The target is a DUF4258 domain-containing protein from Pseudomonadota, possibly a single domain of it.

Target sequence: MIRYDTHAEFQIVRRGIPLAWVEETLASPDETEVKDSKRSFLKCYTERGKMLRVVVRESDPRYVITAYFDRRKPCA

Starting antibody Fv, with the heavy (H:) and light (L:) chains each numbered sequentially: VH: EVQLQESGPGLVKPSQSLSLTCTVTGYSITSKSEWNWLRQLPGNKLEWMGYIDYLGITEYNPSLKRRISITRDTSKNQFFLQLNSVTTEDTATYYCARLQFVDGILMLYWGQGTSVTVSS VL: DIQMTQTTSSLSASLGDRVTISCRASQDISKKLNWYQQKPDGTVKLLIYYADKLFSGVPSRFSGSGSGTDYSLTISNLDQDDIATYFCQQARRDPVTFGGGTKLEIK

The predicted pose of the binder on its target:
Amino acid sequence: MIRYDTHAEFQIVRRGIPLAWVEETLASPDETEVKDSKRSFLKCYTERGKMLRVVVRESDPRYVITAYFDRRKPCA
Amino acid sequence: EVQLQESGPGLVKPSQSLSLTCTVTGYSITSKSEWNWLRQLPGNKLEWMGYIDYLGITEYNPSLKRRISITRDTSKNQFFLQLNSVTTEDTATYYCARLQFVDGILMLYWGQGTSVTVSS
Amino acid sequence: DIQMTQTTSSLSASLGDRVTISCRASQDISKKLNWYQQKPDGTVKLLIYYADKLFSGVPSRFSGSGSGTDYSLTISNLDQDDIATYFCQQARRDPVTFGGGTKLEIK
């Protein structure tokens, strides 16, 4: 069961990111990264032309810290 | 109590960059909040410009996306606005503001405001 | 972008009156609507959040209502201290947007 940090869900909704896309990115990422005890799952969404980055706790990858479209990571 | 104070030059020439500082006291900018810049243009036109959140992630108003940069210095508990290539249409009162999440509800708390004129 | 419209740009009323300021969103904002008071000196304070919840320390003569796209702020028993410009603001979707403001004057 995916859990969201208290601010994360409101930020994600306000950013116009469907929660279903967060779930898809966690289940079927195109890329993953680990930094500073956080794990990122990235997935291309053609509709936005950018990679969605979902950041989770490394120790608990079902706990979402935040999600955003990363301006540094365009889709192909 | 939490206070936000804007500072920076009140006069900027066209085509140059506008740089403002928001100094936050009484609360860490790395604690859960979004740290916003807003402006009030002539005719009472309030415009949200963007924020940097407690994780350092930025979101910008699309109307400004190529000209705006919001950064922070966590050691000084400050966050910054840079608006490039200004014109007289950027003359406004600029506010920094805290967006706080309390009990599932988002609330915006404003600084005192600083007037900026863009003029030759 | 969600456009916020306050069709009344200024309003003149007498002490003790009851006034209602309207705000319309271009799409459903699910009560994610705040009201702010801007005093003549530029100071901005939160009055109402989540459409109808009174912020701490705000007099109970202020009230909010609405849902969907249509919202209103009501000020009862107008006081000299209520001379200000009132703005609505949606918090449903980035970019956060504001109404054009309604300036209240007391005759």

The structures and effects described here are computed from a structural model, so they are plausible predictions that have not been verified by measurement.

The first mutant is H:I105S, in CDR-H3, where the isoleucine has no steady contact with the target. Predicted affinity rises, and this becomes the working design. The serine hydrogen-bonds to Arg14 on the target's helix, while H:Leu106 stops packing against that arginine. A small hydroxyl probably suits the neighborhood of a guanidinium group better than a branched hydrocarbon does.

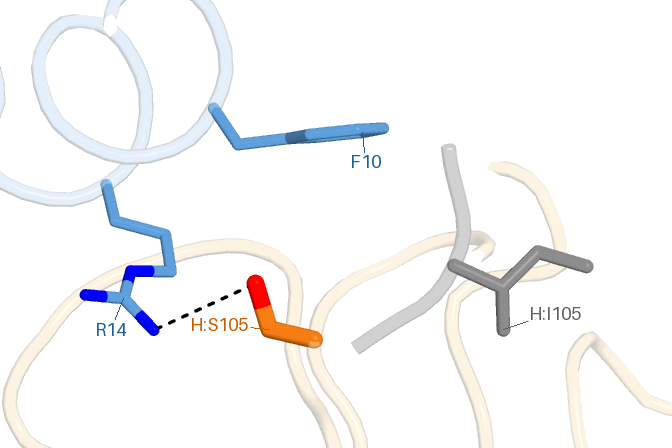
H:I105S near target Phe10 and Arg14, with the old binder laid onto the new pose, the old side chain in gray, the new one in orange and target residues in blue. These views use one predicted model apiece and draw its polar contacts as dashes; some don't hold up in repeat predictions, and the text doesn't count them.

H:Y54W enlarges a CDR-H2 tyrosine that makes no consistent contact. Predicted binding is essentially unchanged, so the tyrosine stays. The indole does reach target His7 and Gln11, and H:Phe101 picks up packing on Phe10, but the added contact brings no evident benefit.

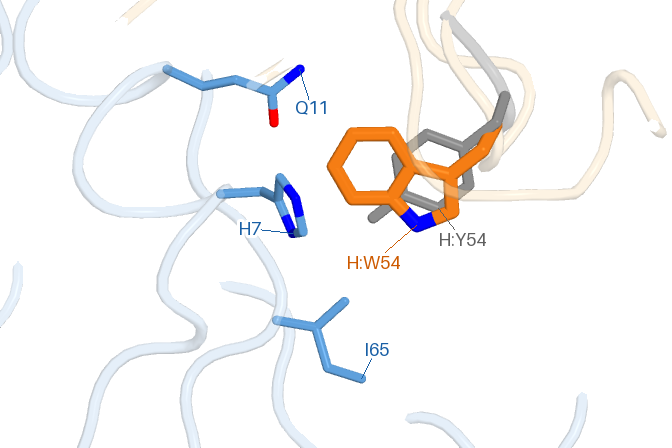
H:Y54W with target His7, Gln11 and Ile65.

H:Y51F removes the hydroxyl through which this CDR-H2 residue hydrogen-bonds to target Arg15. Predicted affinity holds about level, and the substitution is not kept. The phenylalanine only grazes Arg14 and Arg15, and Arg15 also loses its salt bridge to H:Asp53 and its packing with H:Glu59. The contacts do not explain why these losses cost so little.

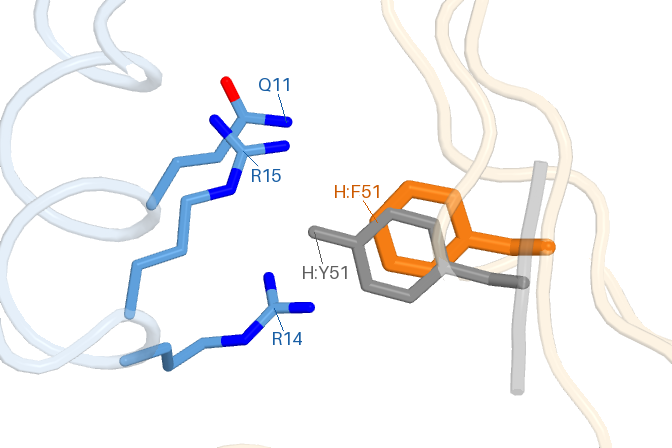
H:Y51F with target Gln11, Arg14 and Arg15.

In CDR-H3, H:L99I swaps a leucine that just brushes target Arg14 for its isomer. This makes no real difference to predicted binding, and the leucine remains. The isoleucine has no steady contact, suggesting that the original one was incidental.

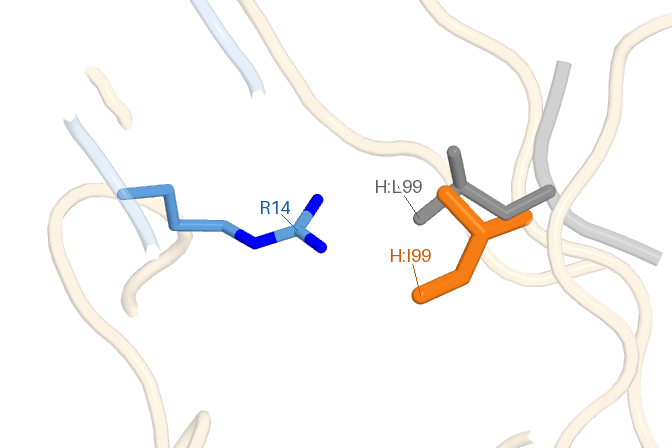
H:L99I with target Arg14.

H:I57V/H:G104K pairs a CDR-H2 isoleucine that packs on target Tyr68 with a CDR-H3 glycine at the fringe of Phe10. Predicted binding is stronger, and both substitutions enter the working design. Valine keeps the Tyr68 contact, and the lysine still only skims Phe10. The gains appear next door, where H:Leu55 packs on target Ile65 and H:Leu106 returns to Arg14. The loops may be settling more closely against the target, though neither substitution can be credited alone.

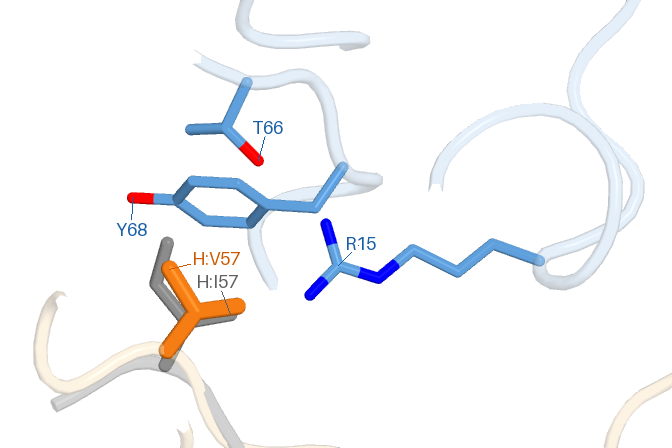
H:I57V with target Arg15, Thr66 and Tyr68.

H:Y51A/H:F101I/L:R93T/L:D94N alters the binder along the target helix. In the working design, H:Tyr51 hydrogen-bonds to Arg14 and Arg15, H:Phe101 lies on His7 and Gln11, and L:Arg93 packs on Arg14 and Gly16. Its CDR-L3 neighbor L:Asp94 holds Arg14 through packing, a salt bridge and a backbone-to-backbone hydrogen bond. Predicted affinity falls sharply, and the mutant is dropped. H:Ile101 still packs, now on His7 and Phe10, but the alanine loses contact and the threonine hardly reaches Arg14. The asparagine keeps the packing and backbone bond but trades the salt bridge for a neutral hydrogen bond. H:Asp53, H:Leu55 and H:Glu59 also lose contacts. The likely cause is a cumulative loosening around the target's two arginines.

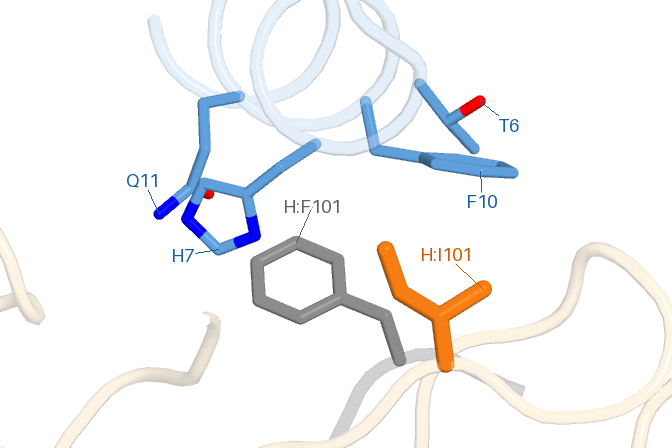
H:F101I with target Thr6, His7, Phe10 and Gln11.

H:Y60I/H:L99F/H:L106F/L:D94Y replaces the tyrosine that packs on target Arg71 and three residues around Arg14: the marginal H:Leu99, H:Leu106, which also packs on Phe10, and the salt-bridging L:Asp94. Predicted binding is much weaker, so none is retained. All three new rings pack on Arg14, and L:Tyr94 keeps the backbone bond and reaches Arg15, but the salt bridge and the H:Tyr51 hydrogen bond to Arg14 are gone. Arg71 loses both its packing at position 60 and its bond to the H:Thr58 backbone. Aromatic packing apparently cannot make up for the lost charge pairing and the looser hold on Arg71.

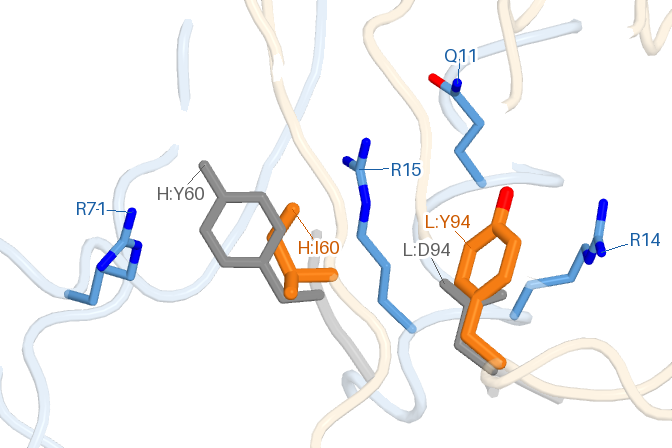
L:D94Y and H:Y60I with target Gln11, Arg14, Arg15 and Arg71.

H:Q100L/H:F101Y/H:K104G/L:D94N changes a glutamine with no steady contact, the phenylalanine on target His7 and Gln11, the lysine bordering Phe10, and the aspartate paired with Arg14. The combination is expected to hurt and is set aside. H:Tyr101 adds packing on Phe10 and a hydrogen bond to Gln11, while positions 100 and 104 contribute as little as before. However, H:Asp53 loses its own bond to Gln11, H:Tyr51 lets go of Arg14, and H:Leu55 leaves Ile65. The asparagine again hydrogen-bonds to Arg14 without a salt bridge, making that lost charge a recurring suspect.

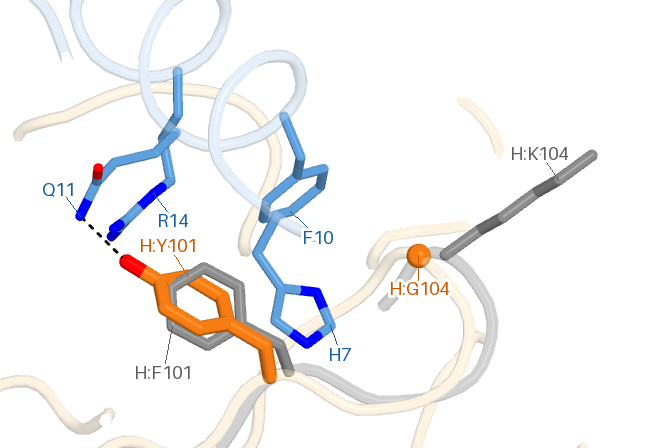
H:F101Y and H:K104G with target His7, Phe10, Gln11 and Arg14.

In H:Q100R/H:F101L/L:A91L/L:V96A, only the phenylalanine, on target His7 and Gln11, starts with substantial contact. L:Ala91 grazes Arg14, and the other two have no steady partner. Predicted affinity is higher, and all four are carried forward. H:Leu101 packs across Thr6, His7 and Phe10, and both H:Glu34 and H:Tyr54 close in on His7, although H:Tyr51 gives up its bond to Arg14. The other new side chains add no direct contact. A leucine may let the start of the helix sit more snugly, but indirect effects from the other substitutions are also possible.

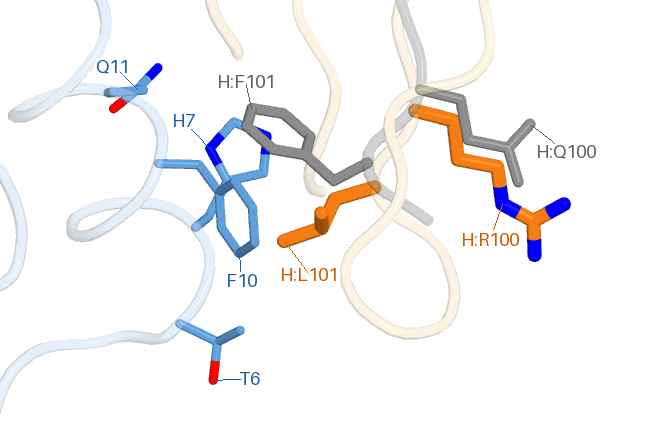
H:F101L and H:Q100R with target Thr6, His7, Phe10 and Gln11.

H:M107E/L:D94N combines a CDR-H3 methionine that has no steady target contact with the aspartate that grips Arg14. Predicted affinity falls, and the working design stands. The glutamate finds no partner, and the asparagine retains only the backbone bond. Packing also thins between H:Glu34 and His7, H:Leu101 and Thr6, and H:Lys104 and Phe10. The missing salt bridge is the most direct explanation, though this pair alone cannot establish it.

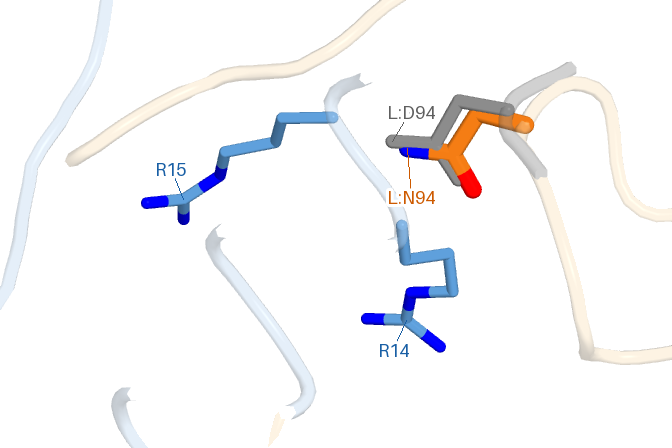
L:D94N with target Arg14 and Arg15.

L:K32R exchanges one basic residue for another at a CDR-L1 position with no steady contact. Predicted binding stays about the same, and the lysine is retained. The arginine does not engage the target either, as fits a conservative change outside the interface.

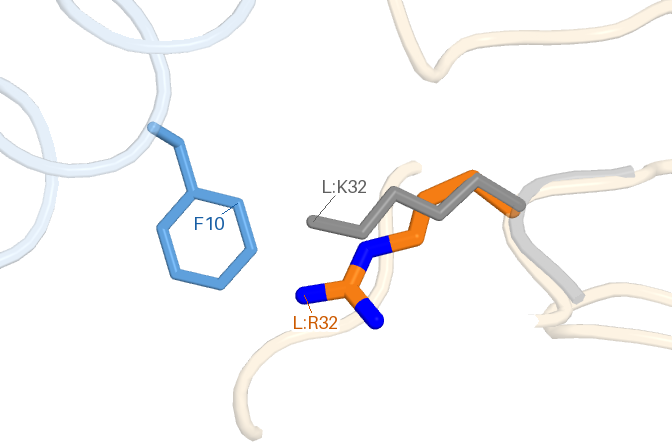
L:K32R with target Phe10.

L:L91F puts a ring in place of the CDR-L3 leucine that lightly touches target Arg14. Here predicted binding is weaker, so the leucine stays. The phenylalanine engages Arg14 no better, and H:Leu101 loses its packing on His7. The extra bulk may nudge CDR-H3 out of position.

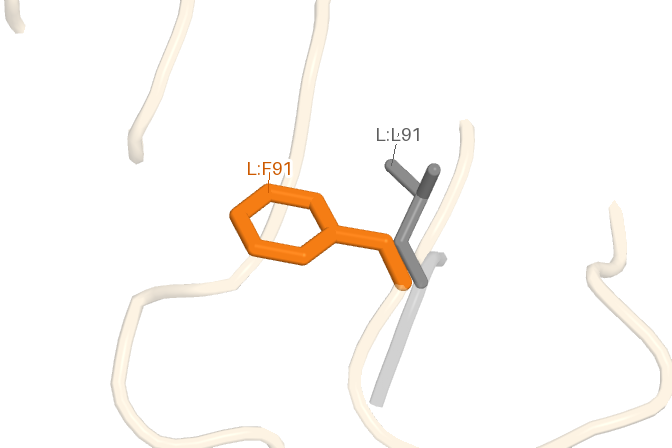
L:L91F, with no target residue close enough to be drawn.

H:L101F/L:R93K restores the phenylalanine where leucine covers target Thr6, His7 and Phe10. It also replaces an arginine that packs on Arg14 and Gly16 and hydrogen-bonds to the Val13 backbone. Predicted affinity is lower, and the pair is discarded. The ring keeps His7 and Phe10 but misses Thr6, while the lysine makes only a glancing contact with Arg14. Either could matter, and the lysine's lost contacts suggest that positive charge alone does not reproduce the guanidinium's fit at the end of the helix.

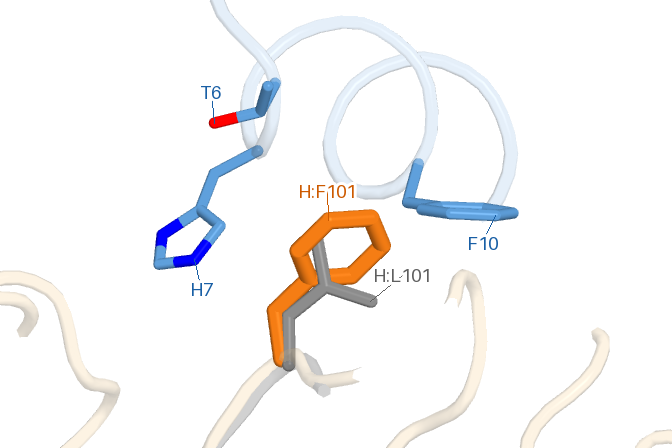
H:L101F with target Thr6, His7 and Phe10.

H:D53R/H:Y60V/H:L106P/L:R93K touches widely separated parts of the interface. H:Asp53 hydrogen-bonds to target Gln11 and forms a salt bridge with Arg15, H:Tyr60 packs on Arg71, H:Leu106 packs on Arg14, and L:Arg93 contacts Val13, Arg14 and Gly16. Predicted affinity falls steeply, and the mutant is abandoned. The model cannot place it reliably on the target, so there are no new contacts to read. An arginine facing Arg15 should be repulsive and a proline could distort CDR-H3, but both explanations are conjecture.

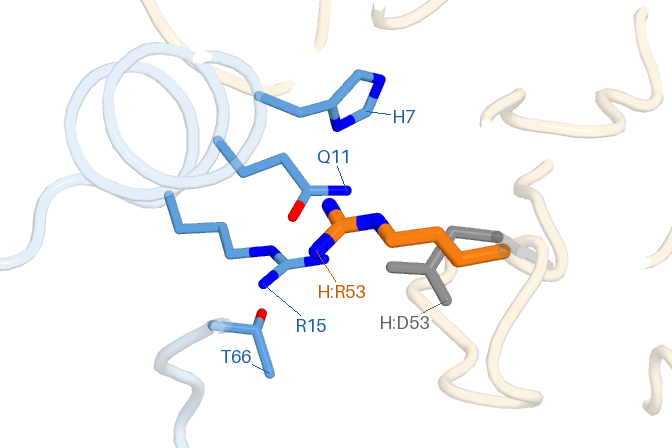
H:D53R laid onto the earlier design's pose, with target His7, Gln11, Arg15 and Thr66.

H:S33G/H:Y54Q changes a CDR-H1 serine at the edge of target His7 and the tyrosine that now packs against it. Predicted binding weakens, and neither is adopted. The glycine remains marginal, the glutamine merely brushes Gln11, and H:Glu34 also slips off His7. Since tryptophan was tolerated at 54, losing the ring is a plausible cause, though glycine could also loosen CDR-H1.

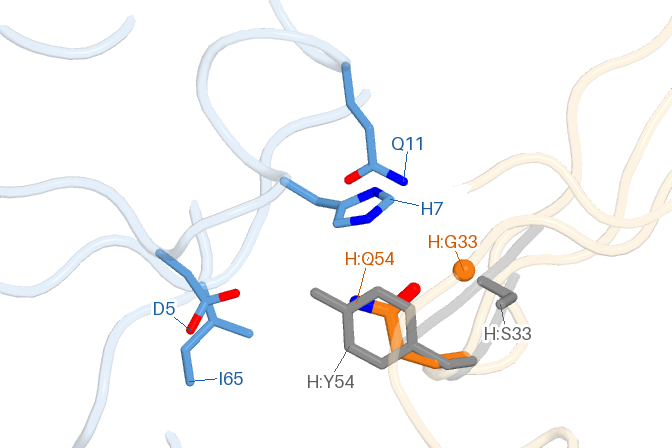
H:Y54Q and H:S33G with target Asp5, His7, Gln11 and Ile65.

H:K32G/H:D103N/L:R92Q/L:A96V removes a CDR-H1 lysine that forms a salt bridge with target Asp5 and packs on His7. Of the others, L:Arg92 skims Val13 and Arg14, and the remaining two have no steady contact. The set is expected to hurt and is not carried forward. Glycine loses the lysine's interactions, H:Glu34 comes off His7, and H:Leu106 comes off Arg14. Contacts at the other three substituted positions are unchanged, which makes the lysine the likeliest source of the decline.

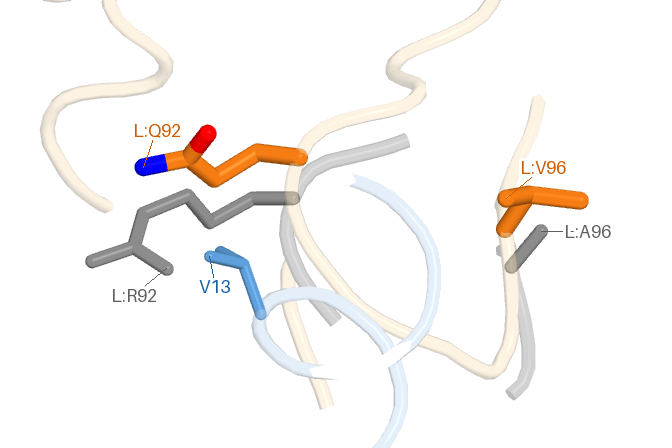
L:R92Q and L:A96V with target Val13.

H:M107E on its own replaces the methionine that lacks any steady target contact. Predicted affinity is about unchanged, and the methionine stays. The glutamate again makes no contact, and its neutrality here points to L:D94N as the main liability in the earlier pair.

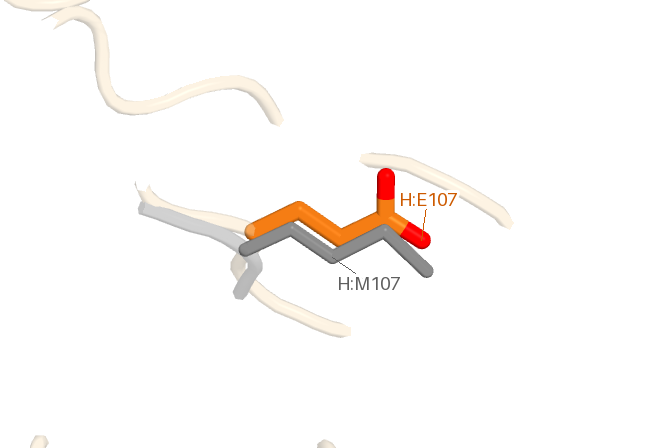
H:M107E, with no target residue close enough to be drawn.

The best design overall carries H:I57V/H:Q100R/H:F101L/H:G104K/H:I105S/L:A91L/L:V96A. Its predicted binding is much stronger than that of the starting antibody, and its interface is modelled with confidence.

Final sequence: VH: EVQLQESGPGLVKPSQSLSLTCTVTGYSITSKSEWNWLRQLPGNKLEWMGYIDYLGVTEYNPSLKRRISITRDTSKNQFFLQLNSVTTEDTATYYCARLRLVDKSLMLYWGQGTSVTVSS VL: DIQMTQTTSSLSASLGDRVTISCRASQDISKKLNWYQQKPDGTVKLLIYYADKLFSGVPSRFSGSGSGTDYSLTISNLDQDDIATYFCQQLRRDPATFGGGTKLEIK

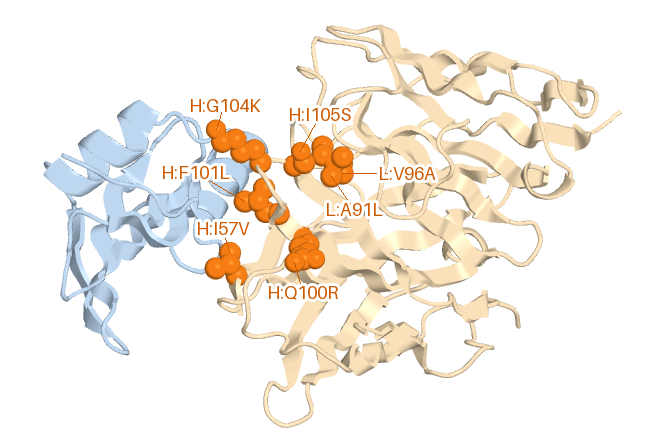
The final complex, with the target in pale blue, the binder in pale orange and side chains that differ from the start as orange spheres.

For this target, the predictions favor acidic side chains around the helix's two arginines: H:Glu34 and L:Asp94 for Arg14, and H:Asp53 and H:Glu59 for Arg15, with H:Glu34 and H:Asp53 also bonding to Gln11. The case is clearest for L:Asp94, as every mutant lacking it has lower predicted affinity. Basic residues suit the two ends of the helix, with H:Lys32 pairing with Asp5 and L:Arg93 reaching the Val13 backbone and Gly16.

Around that polar core, the favored packing comes from leucine at H:101 against Thr6, His7 and Phe10, an aromatic ring at H:54 beside His7, and H:Leu106 on Arg14. Aliphatic H:Leu55 and H:Val57 cover the target's strand residues Ile65, Thr66 and Tyr68, while H:Thr58 and H:Tyr60 hold Arg71. Serine is preferred to isoleucine at H:105, although its hydrogen bond to Arg14 does not persist in the final model, and the hydroxyl of H:Tyr51 appears dispensable.

The predictions argue against phenylalanine at L:91 and, less certainly because the substitutions came in groups, against neutralizing or reversing the acids that face the arginines, or replacing H:Lys32, H:Tyr60 or L:Arg93 with shorter side chains. Extra aromatic bulk shows no predicted benefit here, even where it adds contact.